# Mutating a minibinder against GTP cyclohydrolase 1

The target is GTP cyclohydrolase 1 from the Terrabacteria group.

Target sequence: MVDENQVQSAVRSLLDAIGDDPHREGLQNTPLRVARMYSEMFSGVGVDAASVIDAVFEEEDTHGGLVKLKDIPFHSICEHHLLPFYGRANIAYIPKGRIAGASKLARALDVIAKRPQLQERMTQQLADAICKALDPDGVAVMLEAEHLCMSMRGVRKAGSSISTSAVRGSFWSEDINRDMLLASLGLAAE

Starting minibinder: NSSRDKRQKRVIVELLESVYEQAKERGASEELIKRFEKVFKEASKMSKKELIKALKEFLEELQ

Modelled complex:
């Protein structure tokens, strides 16, 4: 849980260290606003993402299908510099009897994203959370995101994105390799 | 076994459906679209290996 008082003190010190006046009118409420923003942005720290996935049992007449969720938006904070990255997640899984609503998978992604993060770690954590909660025959996850550290600092490659993927489960056989599977689901970068 | 093969075939058909939607989004030719649709109509008579081969061929044509 975020300690807003400690965040306010830290932000005030940061503003002073930058060489600005933390008490000037434009900045006097900035520590409070940042503390409140951090309480939202880091609310996933210490929370088990699998715990928010409430599974229900699949009916037999719907079994064996592929469940797909496309273009689930997310925002996260890169742990290197505490700068944002944001993008979309695409998820597919093959149920073995347990399914979850799209809103629950999106909530699990939000829990994972609301931490100091690396995009590749988020991708792995989401795949693992789905496996833990739903015990599926297979999972495929892809995140595609733009990192503000690349657009705002040194590199300045605005508009570029980074794709990361994870695949779990024995259903994805040697006949359908990882790249082919991801491309079939529309998850692979071109 | 046969039950597992039926499940795998159904998933592969759903993968083909995903590639079909991608082809439509990219403006694929009428000829390619009709080839997809023929595979869907014949899918129940096709083996798992035949469906995988079709999937690979369609993905290559969309590159």
């Amino acid at each position: 849980m975020v300690d807003e008082n400690q965040v306010q003190s830290a932000v005030r010190s940061l503003l002073d260290a930058i060489g600005d006046d933390p008490h000037r009118e434009g900045l006097q409420n900035t520590p409070l606003r940042v503390a409140r923003m951090y309480s939202e942005m880091f609310s996933g720290v210490g929370v088990d993402a699998a715990s928010v996935i409430d599974a229900v049992f699949e009916e037999e007449d719907t079994h064996g299908g592929l469940v797909k969720l496309k273009d689930i938006p997310f925002h996260s904070i890169c742990e290197h510099h505490l700068l944002p990255f944001y993008g979309r997640a695409n998820i597919a899984y093959i149920p073995k009897g347990r399914i979850a609503g799209a809103s629950k998978l999106a909530r699990a992604l939000d829990v994972i994203a609301k931490r100091p993060q690396l995009q590749e770690r988020m991708t792995q954590q989401l795949a693992d959370a789905i496996c833990k909660a739903l015990d599926p025959d297979g999972v495929a996850v892809m995140l595609e995101a733009e990192h503000l550290c690349m657009s705002m600092r040194g590199v300045r490659k605005a508009g570029s994105s980074i794709s990361t993927s994870a695949v779990r489960g024995s259903f994805w056989s040697e006949d359908i390799n990882r790249d082919m599977l991801l491309a079939s689901l529309g998850l692979a970068a071109e | 076994n046969s039950s597992r093969d039926k499940r795998q075939k159904r998933v592969i058909v759903e993968l083909l459906e995903s590639v079909y939607e991608q082809a439509k989004e990219r403006g694929a030719s009428e000829e390619l679209i009709k080839r997809f649709e023929k595979v869907f109509k014949e899918a129940s008579k096709m083996s798992k290996k035949e469906l995988i081969k079709a999937l690979k061929e369609f993905l290559e044509e969309l590159q």

All structures and binding changes described here are computed predictions, not laboratory measurements.

## K56→W

The first variant, K56→W, is predicted to bind about as well as the starting design, which remains the reference. On the binder's third helix, lysine and tryptophan both rest against target M180. The lysine's hydrocarbon stem may already supply all the nonpolar contact that is useful here.

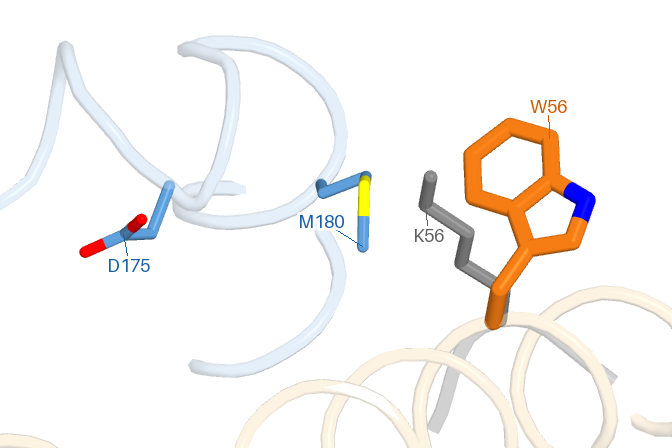
K56→W, with the old side chain in gray, the new one in orange, and target D175 and M180 in blue. These views use one predicted model apiece and draw its polar contacts as dashes; the text goes by what most predictions agree on, which may be fewer bonds.

## L15→S

L15→S comes out behind in the prediction and is dropped. The leucine, on helix 1, nestles against target L181, S184 and L185. The serine variant cannot be placed reliably on the target, so its contacts are unknown, but a small polar group would probably leave those two target leucines poorly covered.

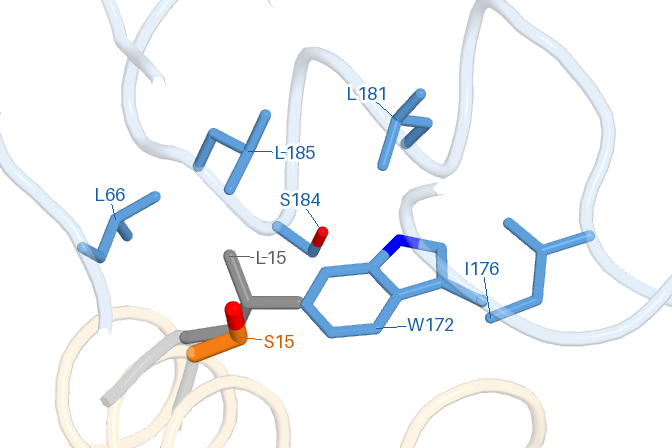
L15→S among target L66, L181, S184 and L185.

## R7→K

With R7→K, the binder is predicted to bind more tightly, and this variant becomes the reference. Like arginine, lysine at this helix 1 position hydrogen-bonds to the backbone of target P95 and forms a salt bridge with target D137. It also leans on target F171. The benefit plausibly comes from adding nonpolar contact while keeping the positive charge.

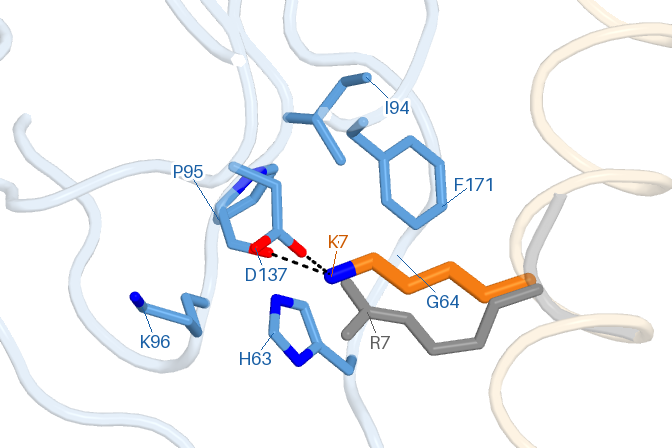
R7→K beside target P95, D137 and F171.

## Q22→F

Q22→F is a predicted loss, so glutamine stays. From helix 1, its amide hydrogen-bonds to the backbone of target A183 and S184. Phenylalanine cannot make those bonds and only grazes target E190. Binder S18 also loses its bond to the target S184 backbone, and a new one from binder E14 to the target G65 backbone apparently does not compensate.

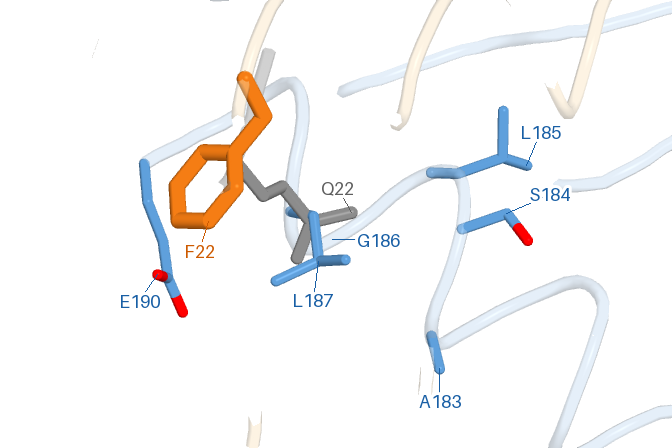
Q22→F near target A183, S184 and E190.

## L59→S

The L59→S variant is predicted to bind more weakly and is set aside. The helix 3 leucine covers target M180 and A183, whereas serine makes a hydrogen bond to target S184 instead. That bond seems to be worth less than the hydrophobic packing it replaces, perhaps because a hydroxyl can bond just as readily to water.

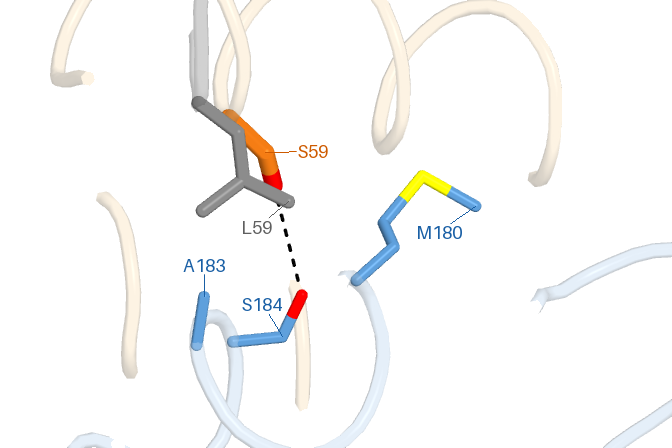
L59→S with target M180, A183 and S184.

## I52→V

I52→V comes out ahead in the prediction and joins R7→K in the reference. Valine is one carbon smaller, yet it touches the same target residues from helix 3, D175 and I176. The new contacts appear on helix 1, where binder R10 forms a salt bridge with target D61 and binder E14 bonds to the target G65 backbone. A smaller side chain may let the whole binder settle a little differently.

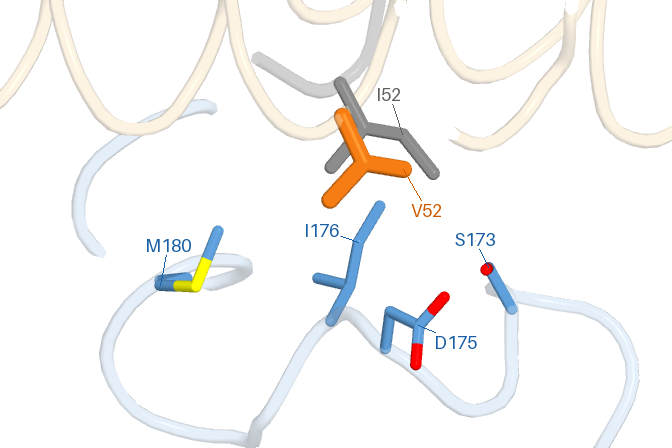
I52→V facing target D175 and I176.

## V52→L

By the model, V52→L makes the design less likely to bind, so valine is retained. Leucine still meets target D175 and I176, and the contacts alone do not explain the difference. Since valine fares better than both isoleucine and leucine, a reasonable inference is that this spot favors a compact side chain.

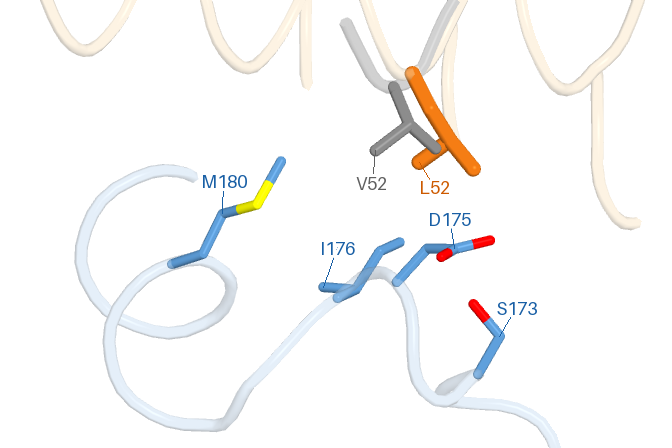
V52→L alongside target D175 and I176.

## V19→Y

V19→Y brings a large predicted loss and is discarded. The helix 1 valine sits against target S184, and with tyrosine there the model finds no dependable arrangement of the complex. The likeliest reading is that the ring is too bulky for a place where binder and target helices run close together.

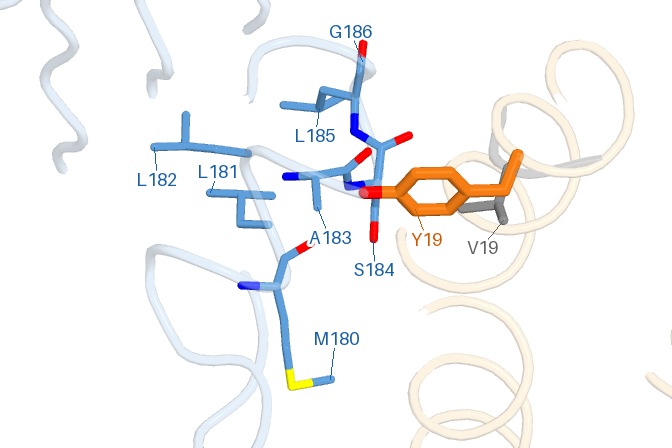
V19→Y laid onto the reference's pose, with target residues M180 through G186.

## E14→L

E14→L is predicted to bind better, making R7→K/E14→L/I52→V the reference. The helix 1 glutamate touches target G64 and L66 and hydrogen-bonds to the target G65 backbone. Leucine instead lies against target G65 and I94, and binder S18 gains a hydrogen bond to target K68.

Other polar contacts disappear: binder K7 releases target P95 and D137, and binder R10 loses its salt bridge with target D61. Coming out ahead despite this suggests that the site suits a hydrophobic residue, which avoids the cost of stripping water from a charged group.

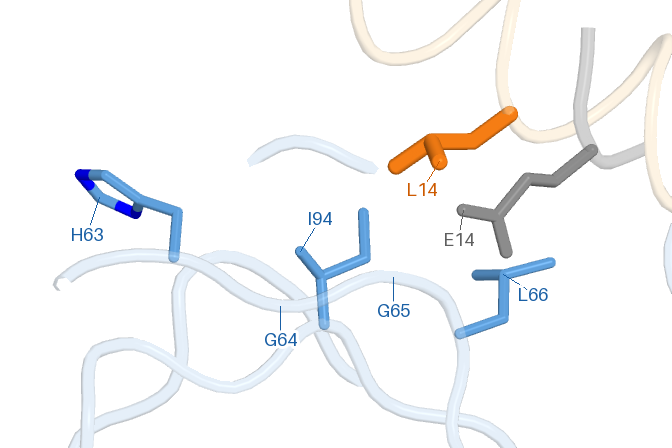
E14→L next to target G64, G65, L66 and I94.

## K53→R

K53→R leaves the prediction essentially unchanged and is not carried forward. Neither side chain makes lasting contact with the target from this helix 3 position, and the positive charge is conserved.

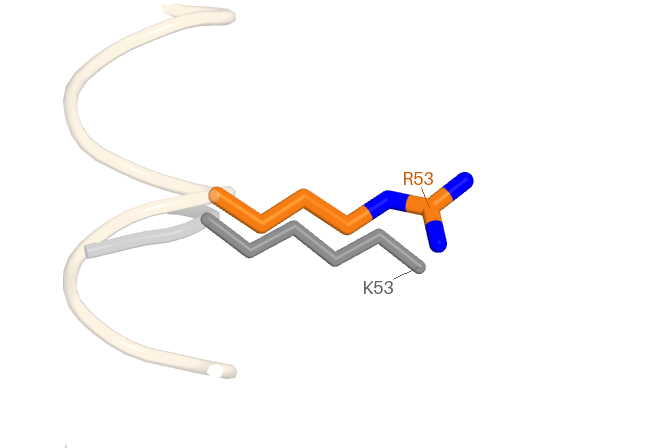
K53→R, with no target residue close enough to draw.

## E17→R

The E17→R variant comes out level with the reference in the prediction, so glutamate remains. Although the mutation reverses a charge on helix 1, neither residue steadily engages the target. Sitting on a binding helix does not necessarily put a side chain in the interface.

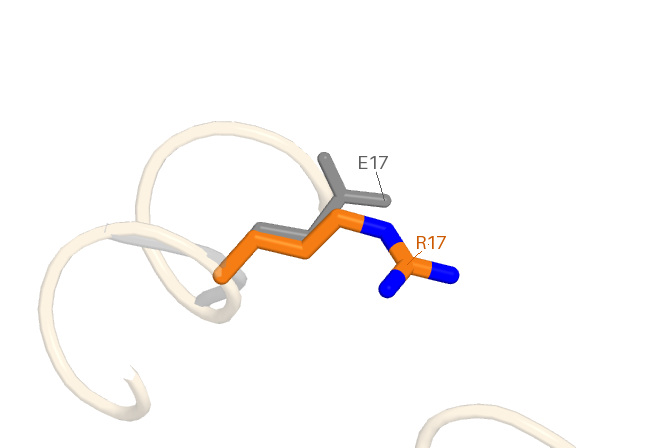
E17→R, with no target residue near enough to appear.

## S18→L

S18→L is predicted to bind far worse and is rejected. The helix 1 serine hydrogen-bonds to target K68 and the target S184 backbone. Leucine exchanges those bonds for packing against target L66 and L185, while binder V11 loses touch with target I94. The larger side chain probably deprives polar groups of a partner and nudges the helix out of position, outweighing its new hydrophobic contacts.

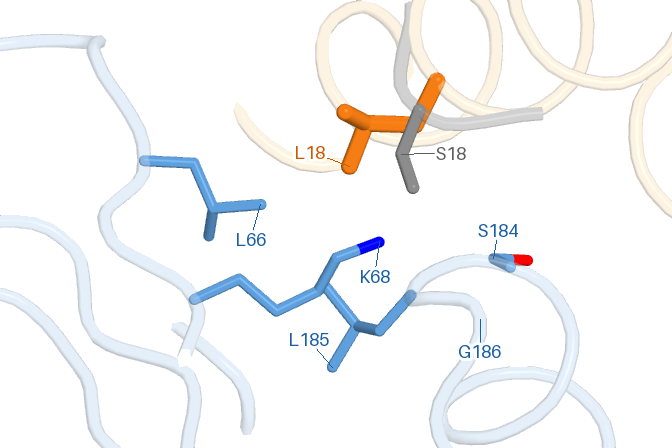
S18→L amid target L66, K68, S184 and L185.

## E31→S

No appreciable predicted change follows from E31→S, and the reference stands. The position is on helix 2, where neither glutamate nor serine has a stable target partner.

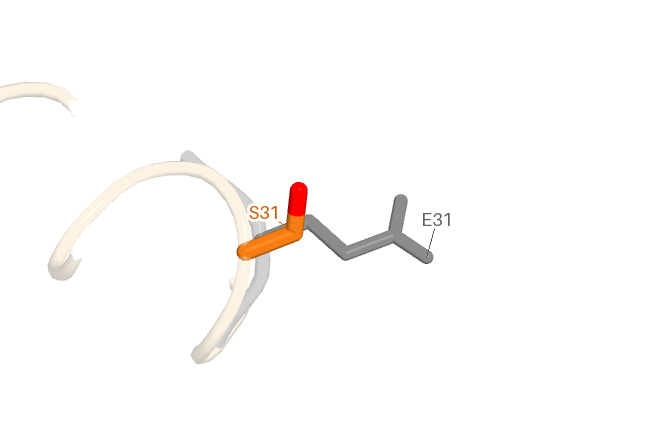
E31→S, too far from any target residue for one to be drawn.

## D5→E

D5→E is neutral in the prediction and is not adopted. It lengthens an acidic side chain near the start of helix 1, with no consistent target contact before or after.

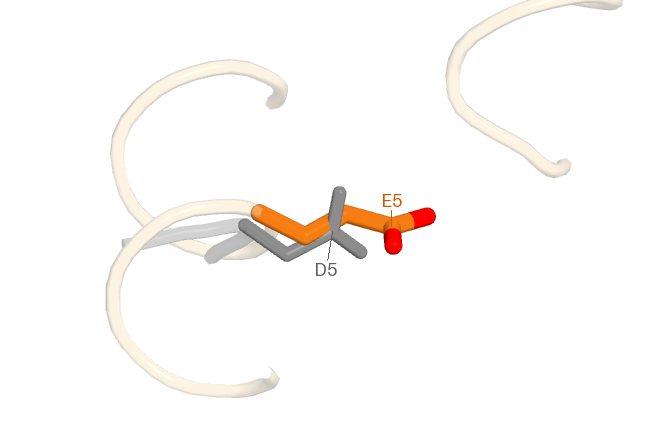
D5→E, with no target residue in drawing range.

## K56→Q

For K56→Q, predicted binding is about the same, and lysine is kept. Glutamine preserves the helix 3 contact with target M180, and binder L14 picks up a contact with target L66 to no evident advantage. As with tryptophan earlier, the contact with M180 seems indifferent to the group at the side chain's tip.

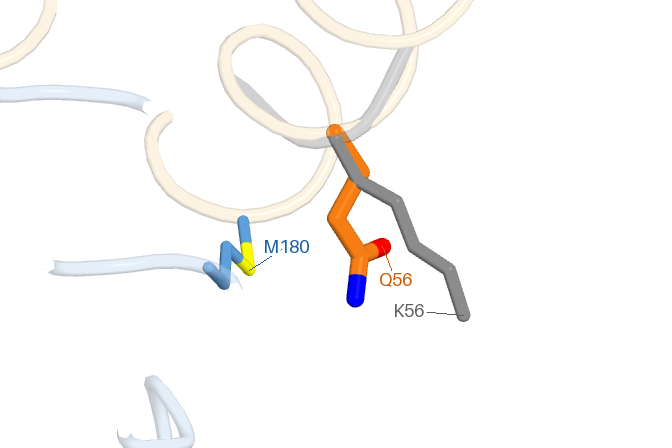
K56→Q beside target M180.

## F36→I

F36→I yields neither a predicted gain nor a loss, leaving the reference as it is. Neither hydrophobic residue holds a contact with the target from helix 2. The result says little about any effect on the binder's own stability.

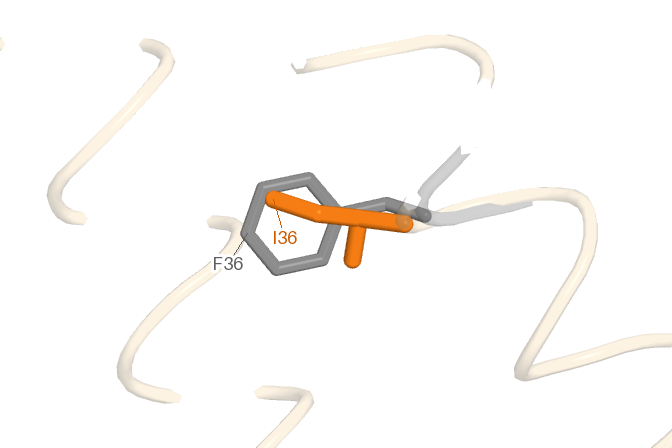
F36→I, with no target residue near enough to show.

## S3→P

By the model, S3→P is about as likely to bind as the reference, and it is not taken up. Neither residue has a persistent target contact. Proline often disrupts helices, but it is usually tolerated at their start, which may apply here in helix 1.

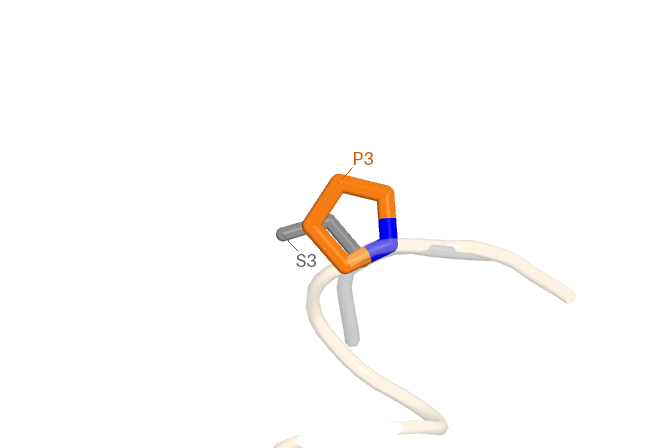
S3→P, without any target residue close enough to include.

## The final design and what the target wants

The best design overall is R7→K/E14→L/I52→V. It is predicted to bind far better than the starting design, and its interface is modelled with confidence.

Final sequence: NSSRDKKQKRVIVLLLESVYEQAKERGASEELIKRFEKVFKEASKMSKKELVKALKEFLEELQ

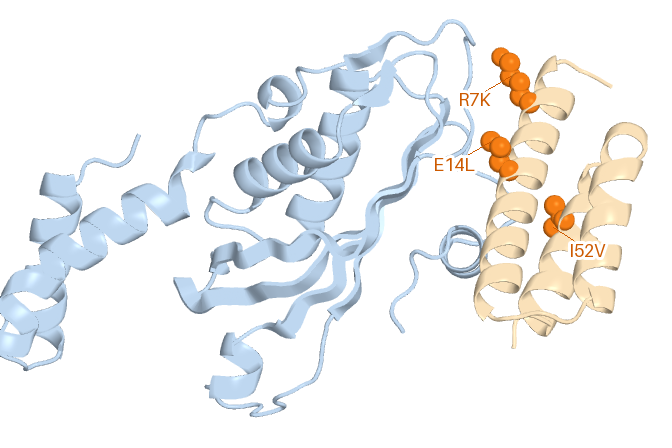
The whole final complex, with the target in pale blue, the binder in pale orange, and the side chains from R7→K/E14→L/I52→V as orange spheres.

The predictions favor a binder that engages through helices 1 and 3, mixing hydrophobic packing with well-placed hydrogen bonds. On helix 1, they favor leucine at 14, against target G65 and I94, and at 15, against target L181, S184 and L185. Binder V11, which no variant tests, adds packing against target I94, S170 and F171. Lysine is preferred to arginine at binder position 7, although that comparison precedes E14→L, and in the final complex it is binder R10 that pairs with target D137.

Around target S184, the model prefers small or polar side chains: serine at binder position 18 to link target K68 with the S184 backbone, a compact valine at 19, and glutamine at 22 to bond to the backbone of target A183 and S184.

On helix 3, it favors valine at 52 against target I176 and leucine at 59 across target M180, A183 and S184. Binder L55 also touches target M180, and binder K48 pairs with target D175, though both are untested. Binder position 56 accepts quite different side chains, and the mutations tried away from the interface make little predicted difference.

The changes to avoid, by these predictions, are serine in place of the binder's leucines at 15 and 59, bulky replacements at 18, 19 and 22, and a larger aliphatic residue at 52.